Student: What is the target, and where is its site?

Tutor: It is a PqqD family protein from Phenylobacterium sp. The site spans several strands, a short helix and neighbouring loops, mixing hydrophobic and acidic side chains. The structures and effects here are computed predictions, with no binding measurements behind them.

Student: The target sequence is: MSDVAYAICGPSVVGEVIDGEAIIVDLRSGAYYSADGVGGAIWQAIEAGAGRQAIIDWALGAYPGQAGVVADVEGFLETLLANELVRADVQDAARPQIAAPQPYQAPALAVHKDMQDLITLDPIHDVDDMGWPTRKAAD

The starting design, an 80-residue minibinder with two helices at the interface, is: QRRERGRGGERERERERRRRRRRMRSIIIVFIRRIPRLMNEIRRYIREGVDIEEIYMTIRQAYILFYFIIRFFIELRALQ

The predicted pose of the binder on its target:
Amino acid sequence: MSDVAYAICGPSVVGEVIDGEAIIVDLRSGAYYSADGVGGAIWQAIEAGAGRQAIIDWALGAYPGQAGVVADVEGFLETLLANELVRADVQDAARPQIAAPQPYQAPALAVHKDMQDLITLDPIHDVDDMGWPTRKAAD
Amino acid sequence: QRRERGRGGERERERERRRRRRRMRSIIIVFIRRIPRLMNEIRRYIREGVDIEEIYMTIRQAYILFYFIIRFFIELRALQ
Repeated sequence: MSDVAYAICGPSVVGEVIDGEAIIVDLRSGAYYSADGVGGAIWQAIEAGAGRQAIIDWALGAYPGQAGVVADVEGFLETLLANELVRADVQDAARPQIAAPQPYQAPALAVHKDMQDLITLDPIHDVDDMGWPTRKAAD
Repeated sequence: QRRERGRGGERERERERRRRRRRMRSIIIVFIRRIPRLMNEIRRYIREGVDIEEIYMTIRQAYILFYFIIRFFIELRALQ
């Protein structure tokens, strides 16, 4: 089986790893997501072009003797796919070097919708007479 | 009883506002850090003679990110 590479679902999905935490914004839905620790490392690996097997191999090497690592990583990747933050591509996968956060904690994706009113694509209705964004009413 | 709940509710709302401001700043950083990458793409596209529609869509993406950066700063300024 060839390795599955991932592509971030740009341009509508924008993410960055900040101090080990991935912050991922979906500009269409207005939801944003966070993942720290191992989840942040996995997001960083995906940004660097890592394939599915490369991520699993990295996790096994980084956390030897840790039970359930493969299932944890696969579940996290499935969550990224299910939320359409990444898509699976058939491409050459990379094997980047990623720092391994310690201690091991199963990666988890947190979903946040408390800024959907700010993350909307309506620049025509939410601008002043100079074309600058205005504060949304209804806070 | 009602007055004490009011004070507890205010502290909880204050904590929520602080958390919200922190997340807004993080999201601004996400957008700001993407901008230089888009600028580099635009320069490369122009140099390489990439189709004008692709250049336009990349510029539009940069505009959208600036729009959200400003919107979030307006909200932060209104909160404090």

What happens with Arg33His and Ile74Met in the binder?

Tutor: Binder Arg33 forms a salt bridge with target Glu16 and hydrogen-bonds to the Val17 backbone, while Ile74 rests on target Pro133 and Arg135. The modelled interaction gets weaker. His33 only packs against Glu16 and Ile18, and Met74 loses Arg135. Either loss could matter. The start remains the incumbent, the best design so far, on which each mutant is built and judged.

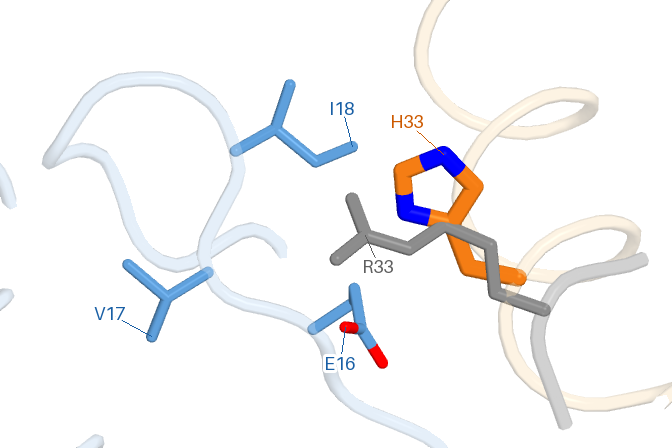
Arg33His beside target Glu16, Val17 and Ile18, with the old side chain gray, the new one orange and target residues blue. In every panel, a dashed line is a polar contact in that particular model; the text goes by what most predictions agree on, which may be fewer bonds.

Student: What about Phe68Val with Phe72Trp?

Tutor: Phe68 touches target Leu27 and Ile119 through Leu121; Phe72 covers Met115, Leu118 and Ile119. The modelled interface deteriorates. The binder shifts, Val68 meets Met115 and Leu118, and Trp72 finds no stable partner. Valine may be too short, or tryptophan too bulky, for this hydrophobic patch.

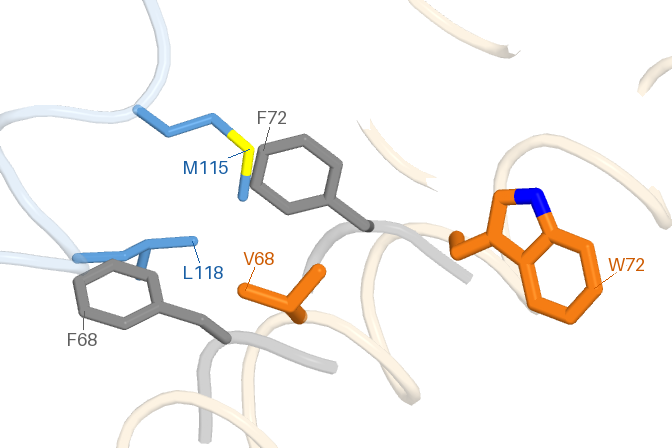
Phe68Val and Phe72Trp near target Met115 and Leu118.

Student: And Val30Ile, Tyr56Met and Ile64Asn?

Tutor: Val30 sits on target Val14, Gly15, Glu16 and Ile23, Tyr56 has no lasting contact, and Ile64 grazes Leu27 and Leu121. This mutant is expected to be a weaker binder. Ile30 keeps the same partners, Met56 stays free and Asn64 meets Pro123. A short polar residue may suit that nonpolar surface poorly.

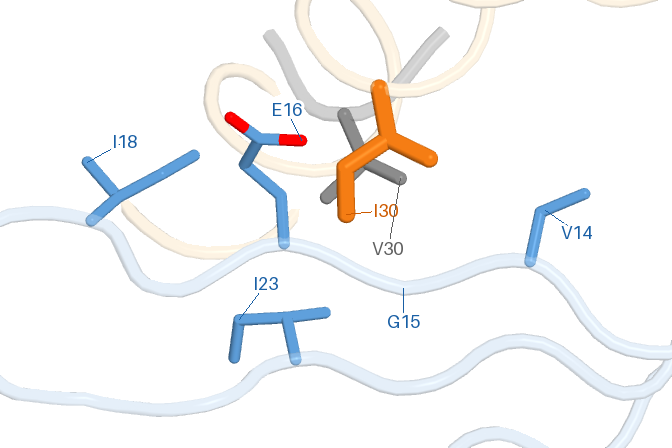
Val30Ile among target Val14, Gly15, Glu16, Ile18 and Ile23.

Student: How do Arg23His and Met57Ala fare?

Tutor: Arg23 pairs with target Glu21 and leans on Tyr32; Met57 holds nothing steadily. The modelled interaction gets stronger, making this the incumbent. His23 hydrogen-bonds to Glu21 and Tyr32 and packs against target Ile23, Tyr32 and His112, while Ala57 stays free. Binder Arg19 and Arg22 also gain salt bridges. The compact polar ring probably fits well here, though it is not tested alone.

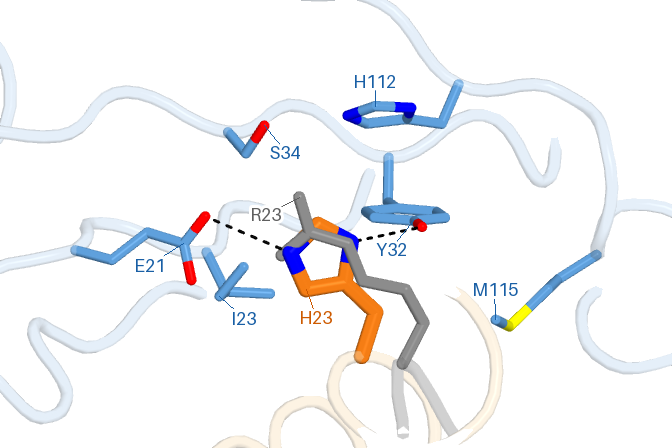
Arg23His with target Glu21, Ile23, Tyr32 and His112.

Student: What of His23Leu, Ile27Phe and Tyr67Asn?

Tutor: His23 has those hydrogen bonds, Ile27 lies on target Val25, Tyr32 and Met115, and Tyr67 on Pro123 and Pro133. The modelled interface deteriorates. In an altered pose, Leu23 hardly reaches the target, Phe27 moves toward target Ile23 and Tyr33, and Asn67 meets Leu121. Leucine's inability to hydrogen-bond plausibly contributes.

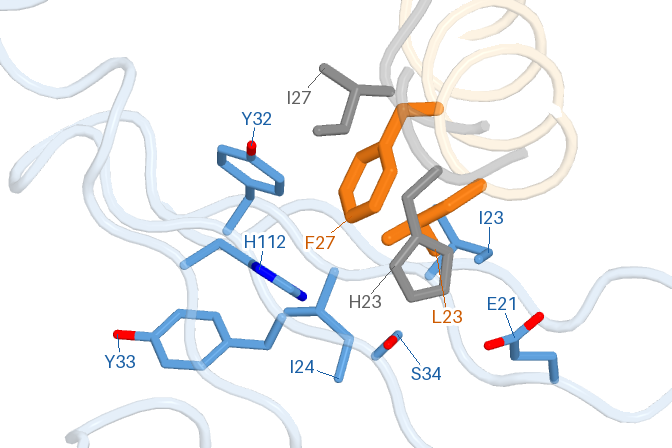
His23Leu and Ile27Phe near target Glu21, Ile23, Tyr32 and Tyr33.

Student: Suppose we make Tyr63Lys and Phe68Met.

Tutor: Tyr63 brushes target Pro123 and Val127, and Phe68 contacts Leu27 and Ile119. A much weaker binder is expected. Lys63 only skims Pro123, Met68 settles on Val25, Met115 and Ile119, and the displaced binder loses its Arg19 bonds. Either ring may have helped position the second helix.

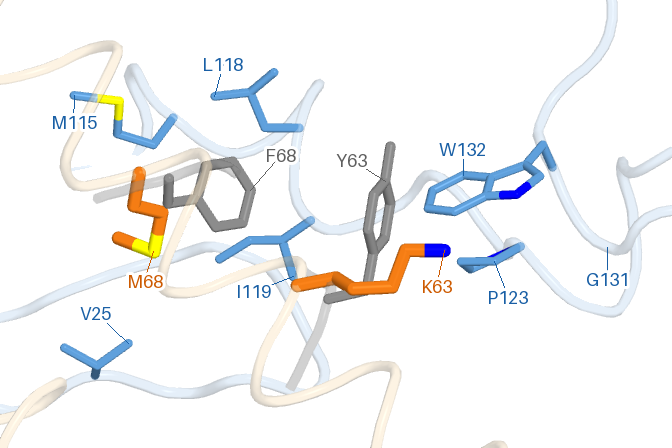
Phe68Met and Tyr63Lys with target Val25, Met115, Ile119 and Pro123.

Student: What do Arg20Leu and Arg34Tyr do?

Tutor: Arg20 lies against target Asp114 and Met115, and Arg34 against Val14. The modelled interaction gets far weaker. The pose changes, with Leu20 scarcely reaching its partners, though Tyr34 keeps Val14. Removing positive charge near an acidic surface is a possible cause.

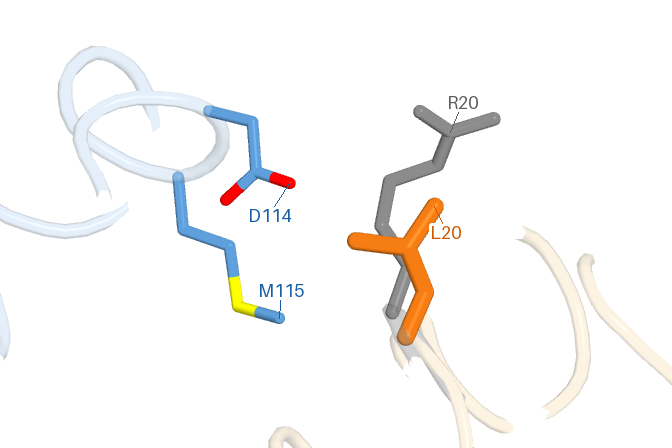
Arg20Leu beside target Asp114 and Met115.

Student: And Ile27Arg, Phe72Lys and Ile74Val?

Tutor: Ile27 covers target Val25, Tyr32 and Met115; Phe72 covers Met115, Leu118 and Ile119; Ile74 touches Pro133 and Arg135. The modelled interface deteriorates sharply, and no reliable arrangement emerges to read contacts from. Burying charges against those hydrophobic residues is probably costly.

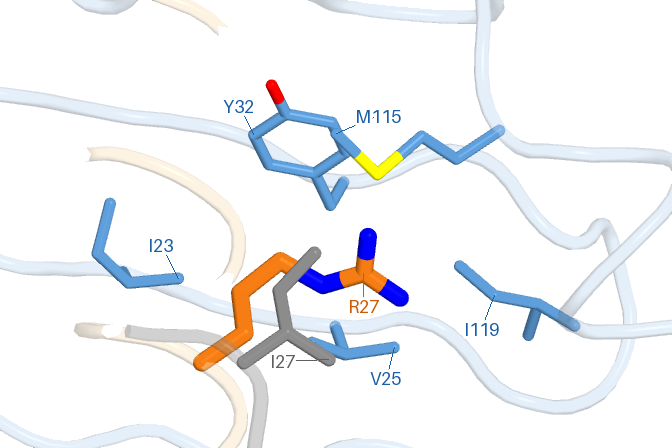
Ile27Arg overlaid on the incumbent's pose, near target Val25, Tyr32 and Met115.

Student: How about Arg19Ala, Ile29Val and Arg33Glu?

Tutor: Arg19 bonds with target Tyr32 and Asp114, Ile29 touches Ile18, and Arg33 pairs with Glu16. The mutant is expected to be a far weaker binder, and its placement is uncertain. Alanine cannot make arginine's bonds, and Glu33 would presumably repel Glu16.

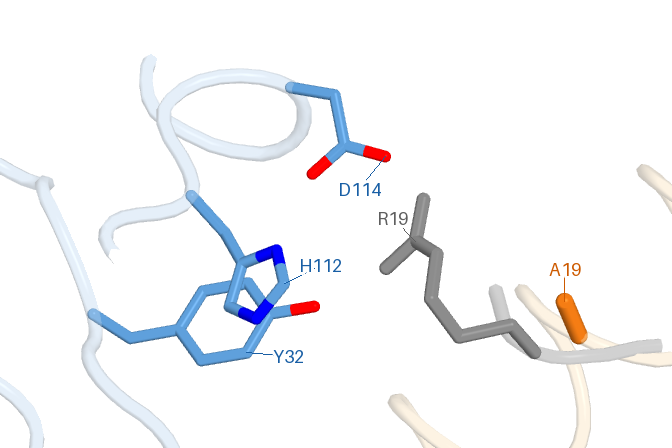
Arg19Ala overlaid on the incumbent's pose, near target Tyr32, His112 and Asp114.

Student: What follows from Arg20Gln, Tyr63Lys and Arg71His?

Tutor: Arg20 rests on target Asp114 and Met115, Tyr63 grazes Pro123 and Val127, and Arg71 touches Leu118 and pairs with Asp126. The modelled interaction gets much weaker, with no trustworthy docking position. Losing arginines beside aspartates could explain it, but the replacements cannot be separated.

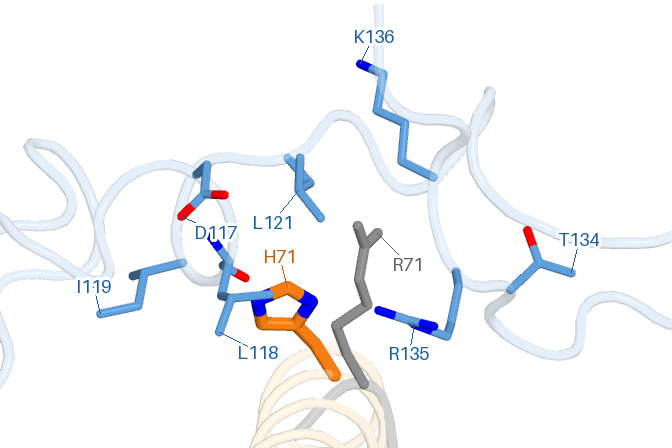
Arg71His overlaid on the incumbent's pose, near target Asp117, Leu118 and Leu121.

Student: And Val30Ile, Arg33His and Ile74Arg together?

Tutor: Val30 lies on the target strand around Gly15, Arg33 pairs with Glu16, and Ile74 touches Pro133 and Arg135. The modelled interface is essentially unchanged, so the incumbent stays. Ile30 reaches Ile18, His33 hydrogen-bonds to Glu16, and Arg74 just brushes Thr134. Apparently neither the salt bridge at 33 nor the packing at 74 is indispensable.

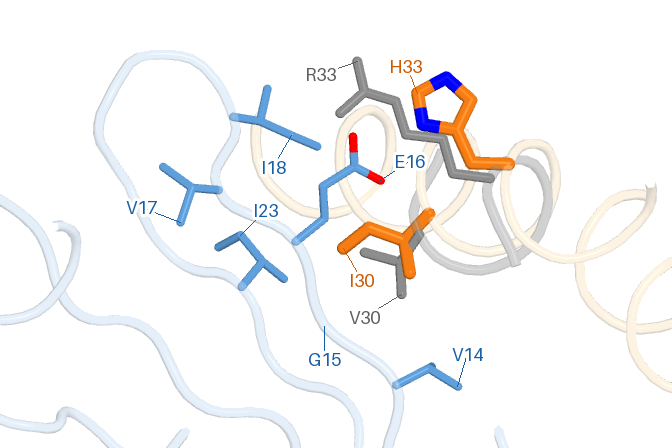
Val30Ile and Arg33His with target Val14, Glu16, Ile18 and Ile23.

Student: What about Arg22Glu with His23Asn?

Tutor: Arg22 and His23 both bond to target Glu21, and His23 also engages target Ile23, Tyr32 and His112. The modelled interface deteriorates badly. Glu22 loses contact, Asn23 keeps only a hydrogen bond to Tyr32, and binder Arg19 lets go. Repulsion from Glu21 and lost ring packing may both contribute.

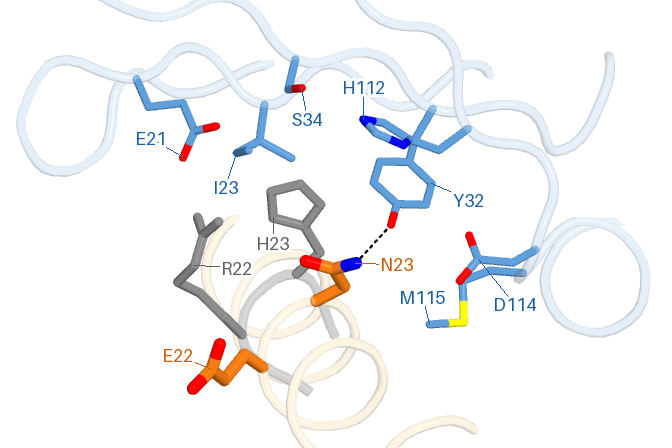
His23Asn and Arg22Glu near target Glu21, Ile23, Tyr32 and His112.

Student: How do Arg20Gln and Arg33Pro turn out?

Tutor: Arg20 contacts target Asp114 and Met115, and Arg33 pairs with Glu16. This is expected to be a much weaker binder. Gln20 hydrogen-bonds to Asp114 but loses Met115, Pro33 merely touches Glu16, and the binder moves, lifting its Phe31 off target Val25 and Leu27. Proline may distort the helix, and every mutant lacking Arg20 has also fared poorly.

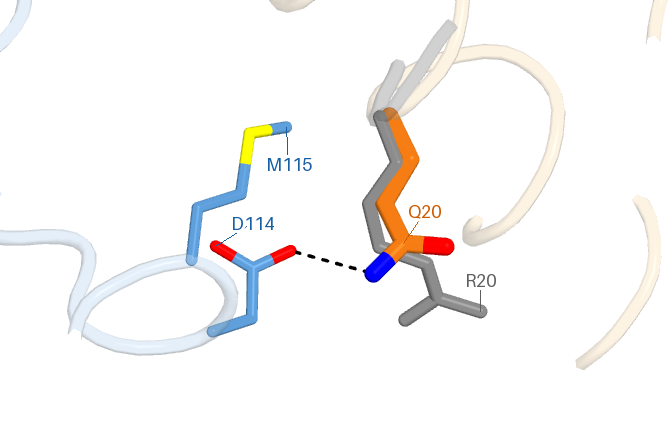
Arg20Gln beside target Asp114 and Met115.

Student: And Arg19Asp, Tyr63Lys and Tyr67Gln?

Tutor: Arg19 holds target Tyr32 and Asp114, Tyr63 skims Pro123 and Val127, and Tyr67 lies on Pro123 and Pro133. The modelled interaction gets weaker. None of the new residues keeps a steady contact. Asp19 probably repels Asp114, and flexible polar chains may replace rings poorly against proline.

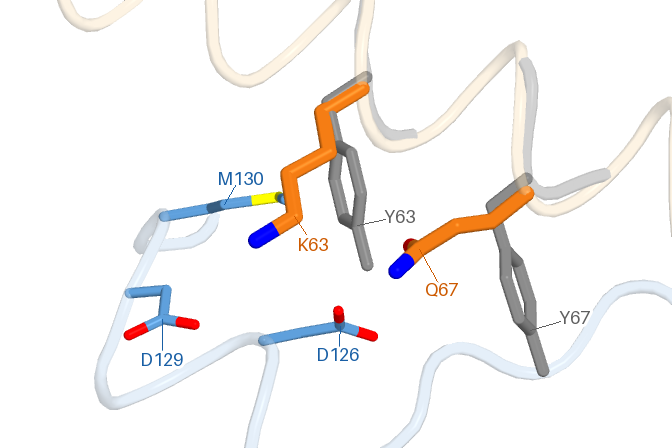
Tyr67Gln and Tyr63Lys near target Asp126, Asp129 and Met130.

Student: What happens with Arg19Pro and Phe31Leu?

Tutor: Arg19 has the same bonds, and Phe31 spans target Val14, Val25 and Leu27. The modelled interface deteriorates. The binder repositions, with Pro19 detached and Leu31 keeping only Val25. Lost bonds and thinner hydrophobic cover are both plausible causes.

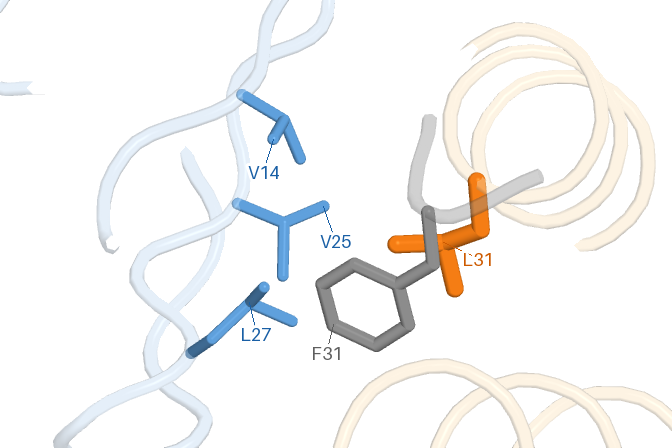
Phe31Leu with target Val14, Val25 and Leu27.

Student: How about Arg60Thr, Gln61Tyr and Phe68Arg?

Tutor: Arg60 has no stable partner, Gln61 touches target Pro11 and hydrogen-bonds to its backbone, and Phe68 contacts Leu27 and Ile119. The mutant is expected to be a stronger binder and becomes the incumbent. Thr60 meets Ile124, and Tyr61 keeps the Pro11 bond while adding Leu27. Arg68 lies along Ile119, Thr120 and Leu121, hydrogen-bonding to the Ile119 and Leu121 backbones. Arginine can pack with its stem and bond with its tip, which valine and methionine cannot, but the credit may be shared.

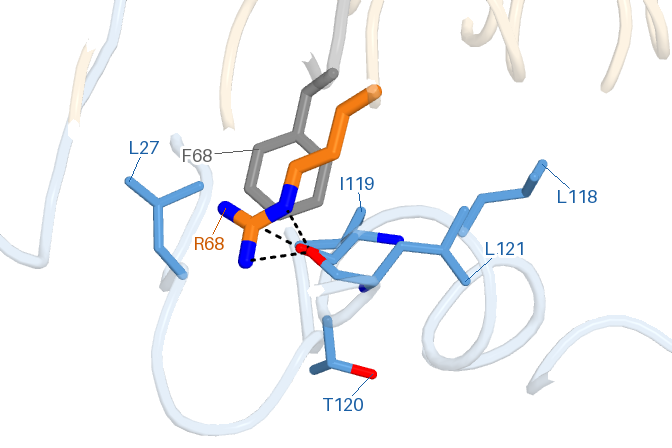
Phe68Arg with target Leu27, Ile119, Thr120 and Leu121.

Student: And Ser26Arg, Val30Ile and Tyr56Met?

Tutor: Ser26 and Val30 touch target Ile23, Val30 also covers Val14 through Glu16, and Tyr56 grazes Ile124. The modelled interaction holds level. Arg26 forms salt bridges with target Asp19 and Glu21, Ile30 keeps its partners, and Met56 reaches Trp132 and Pro133. The contacts do not explain the lack of gain. Tolerance of Ile30 and Met56 does suggest that Ile64Asn caused the earlier decline.

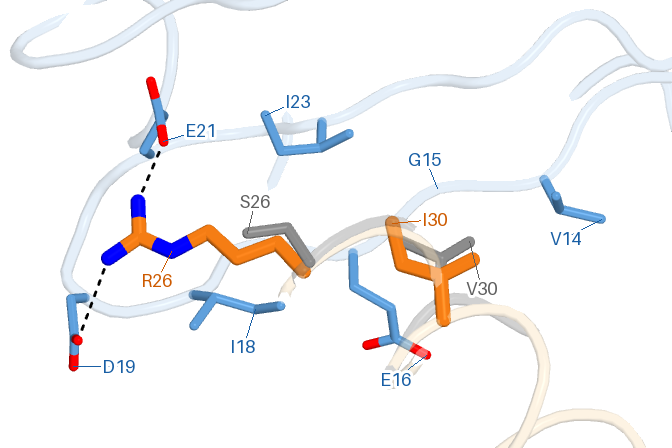
Val30Ile and Ser26Arg with target Glu16, Asp19, Glu21 and Ile23.

Student: What do Tyr56Trp and Ile64Arg do?

Tutor: Tyr56 brushes target Ile124, and Ile64 now rests on Asp122, Pro123 and Ile124. The modelled interface stays comparable. Trp56 makes no lasting contact, while Arg64 keeps the packing and pairs with Asp122. Its long stem probably stands in for isoleucine.

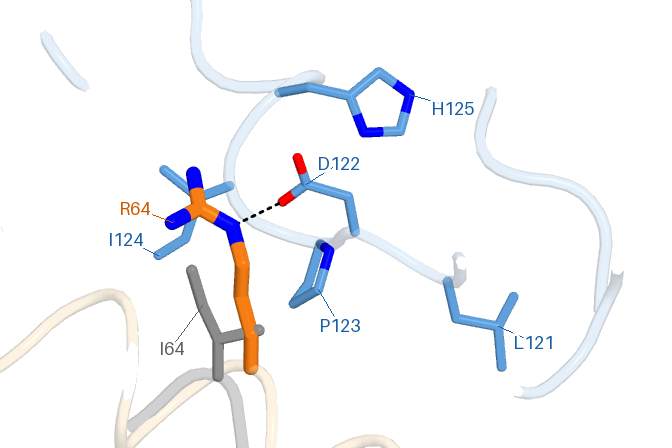
Ile64Arg beside target Asp122, Pro123 and Ile124.

Student: And Glu53Arg with Ile59Ala?

Tutor: Neither original residue steadily contacts the target. The expected binding is about the same. The new residues also stay clear, which likely explains it, although binder Arg37 loses its salt bridge with target Glu16.

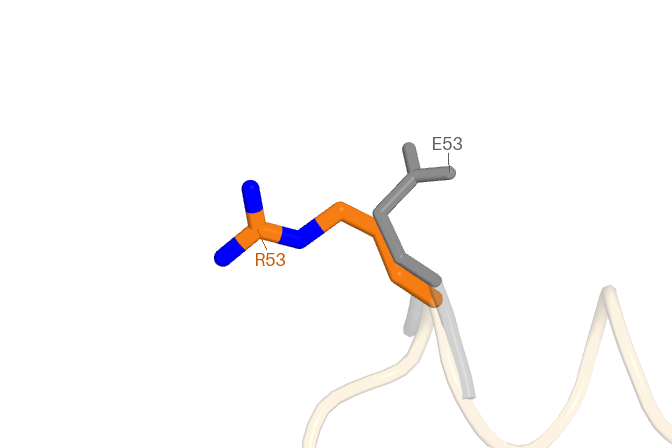
Glu53Arg, with no target residue close enough to draw.

Student: Which design is best overall?

Tutor: The incumbent carrying Arg23His, Met57Ala, Arg60Thr, Gln61Tyr and Phe68Arg. It has a confidently predicted interface and is expected to be a far stronger binder than the start. Its sequence is: QRRERGRGGERERERERRRRRRHMRSIIIVFIRRIPRLMNEIRRYIREGVDIEEIYATITYAYILFYRIIRFFIELRALQ

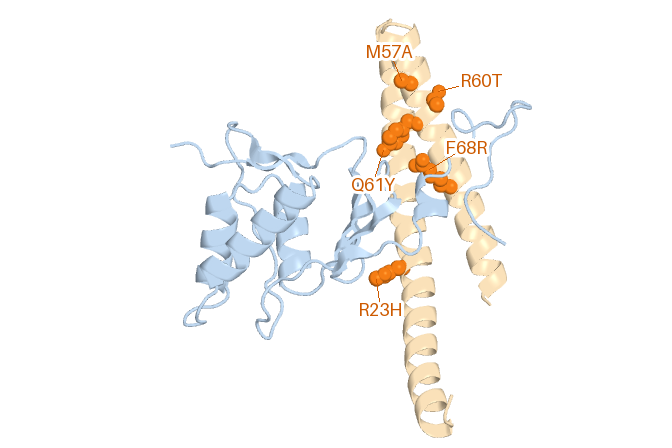
The final complex, with the target pale blue, the binder pale orange and side chains that differ from the start as orange spheres.

Student: So what does this target want from a binder?

Tutor: On the first helix, the predictions favor arginines at 19, 20 and 22 facing target Asp114 and Glu21, and histidine at 23 bonding to Glu21 and Tyr32. They favor hydrophobic residues at 27, 30 and 31 over the target's strands, and arginine or histidine at 33 beside Glu16.

On the second helix, they favor Phe72 on target Met115, Leu118 and Ile119, tyrosines at 63 and 67 against Pro123, and isoleucine or arginine at 64. Thr60, Tyr61 and Arg68 are favored as a set, with arginine reaching the target's backbone. Positions 53, 56 and 59 appear permissive.

Since replacements came in groups, these preferences are inferences. The predictions argue against acids facing the target's acids, prolines in the first helix and charges at 27 and 72, and an extra salt bridge does not guarantee a gain.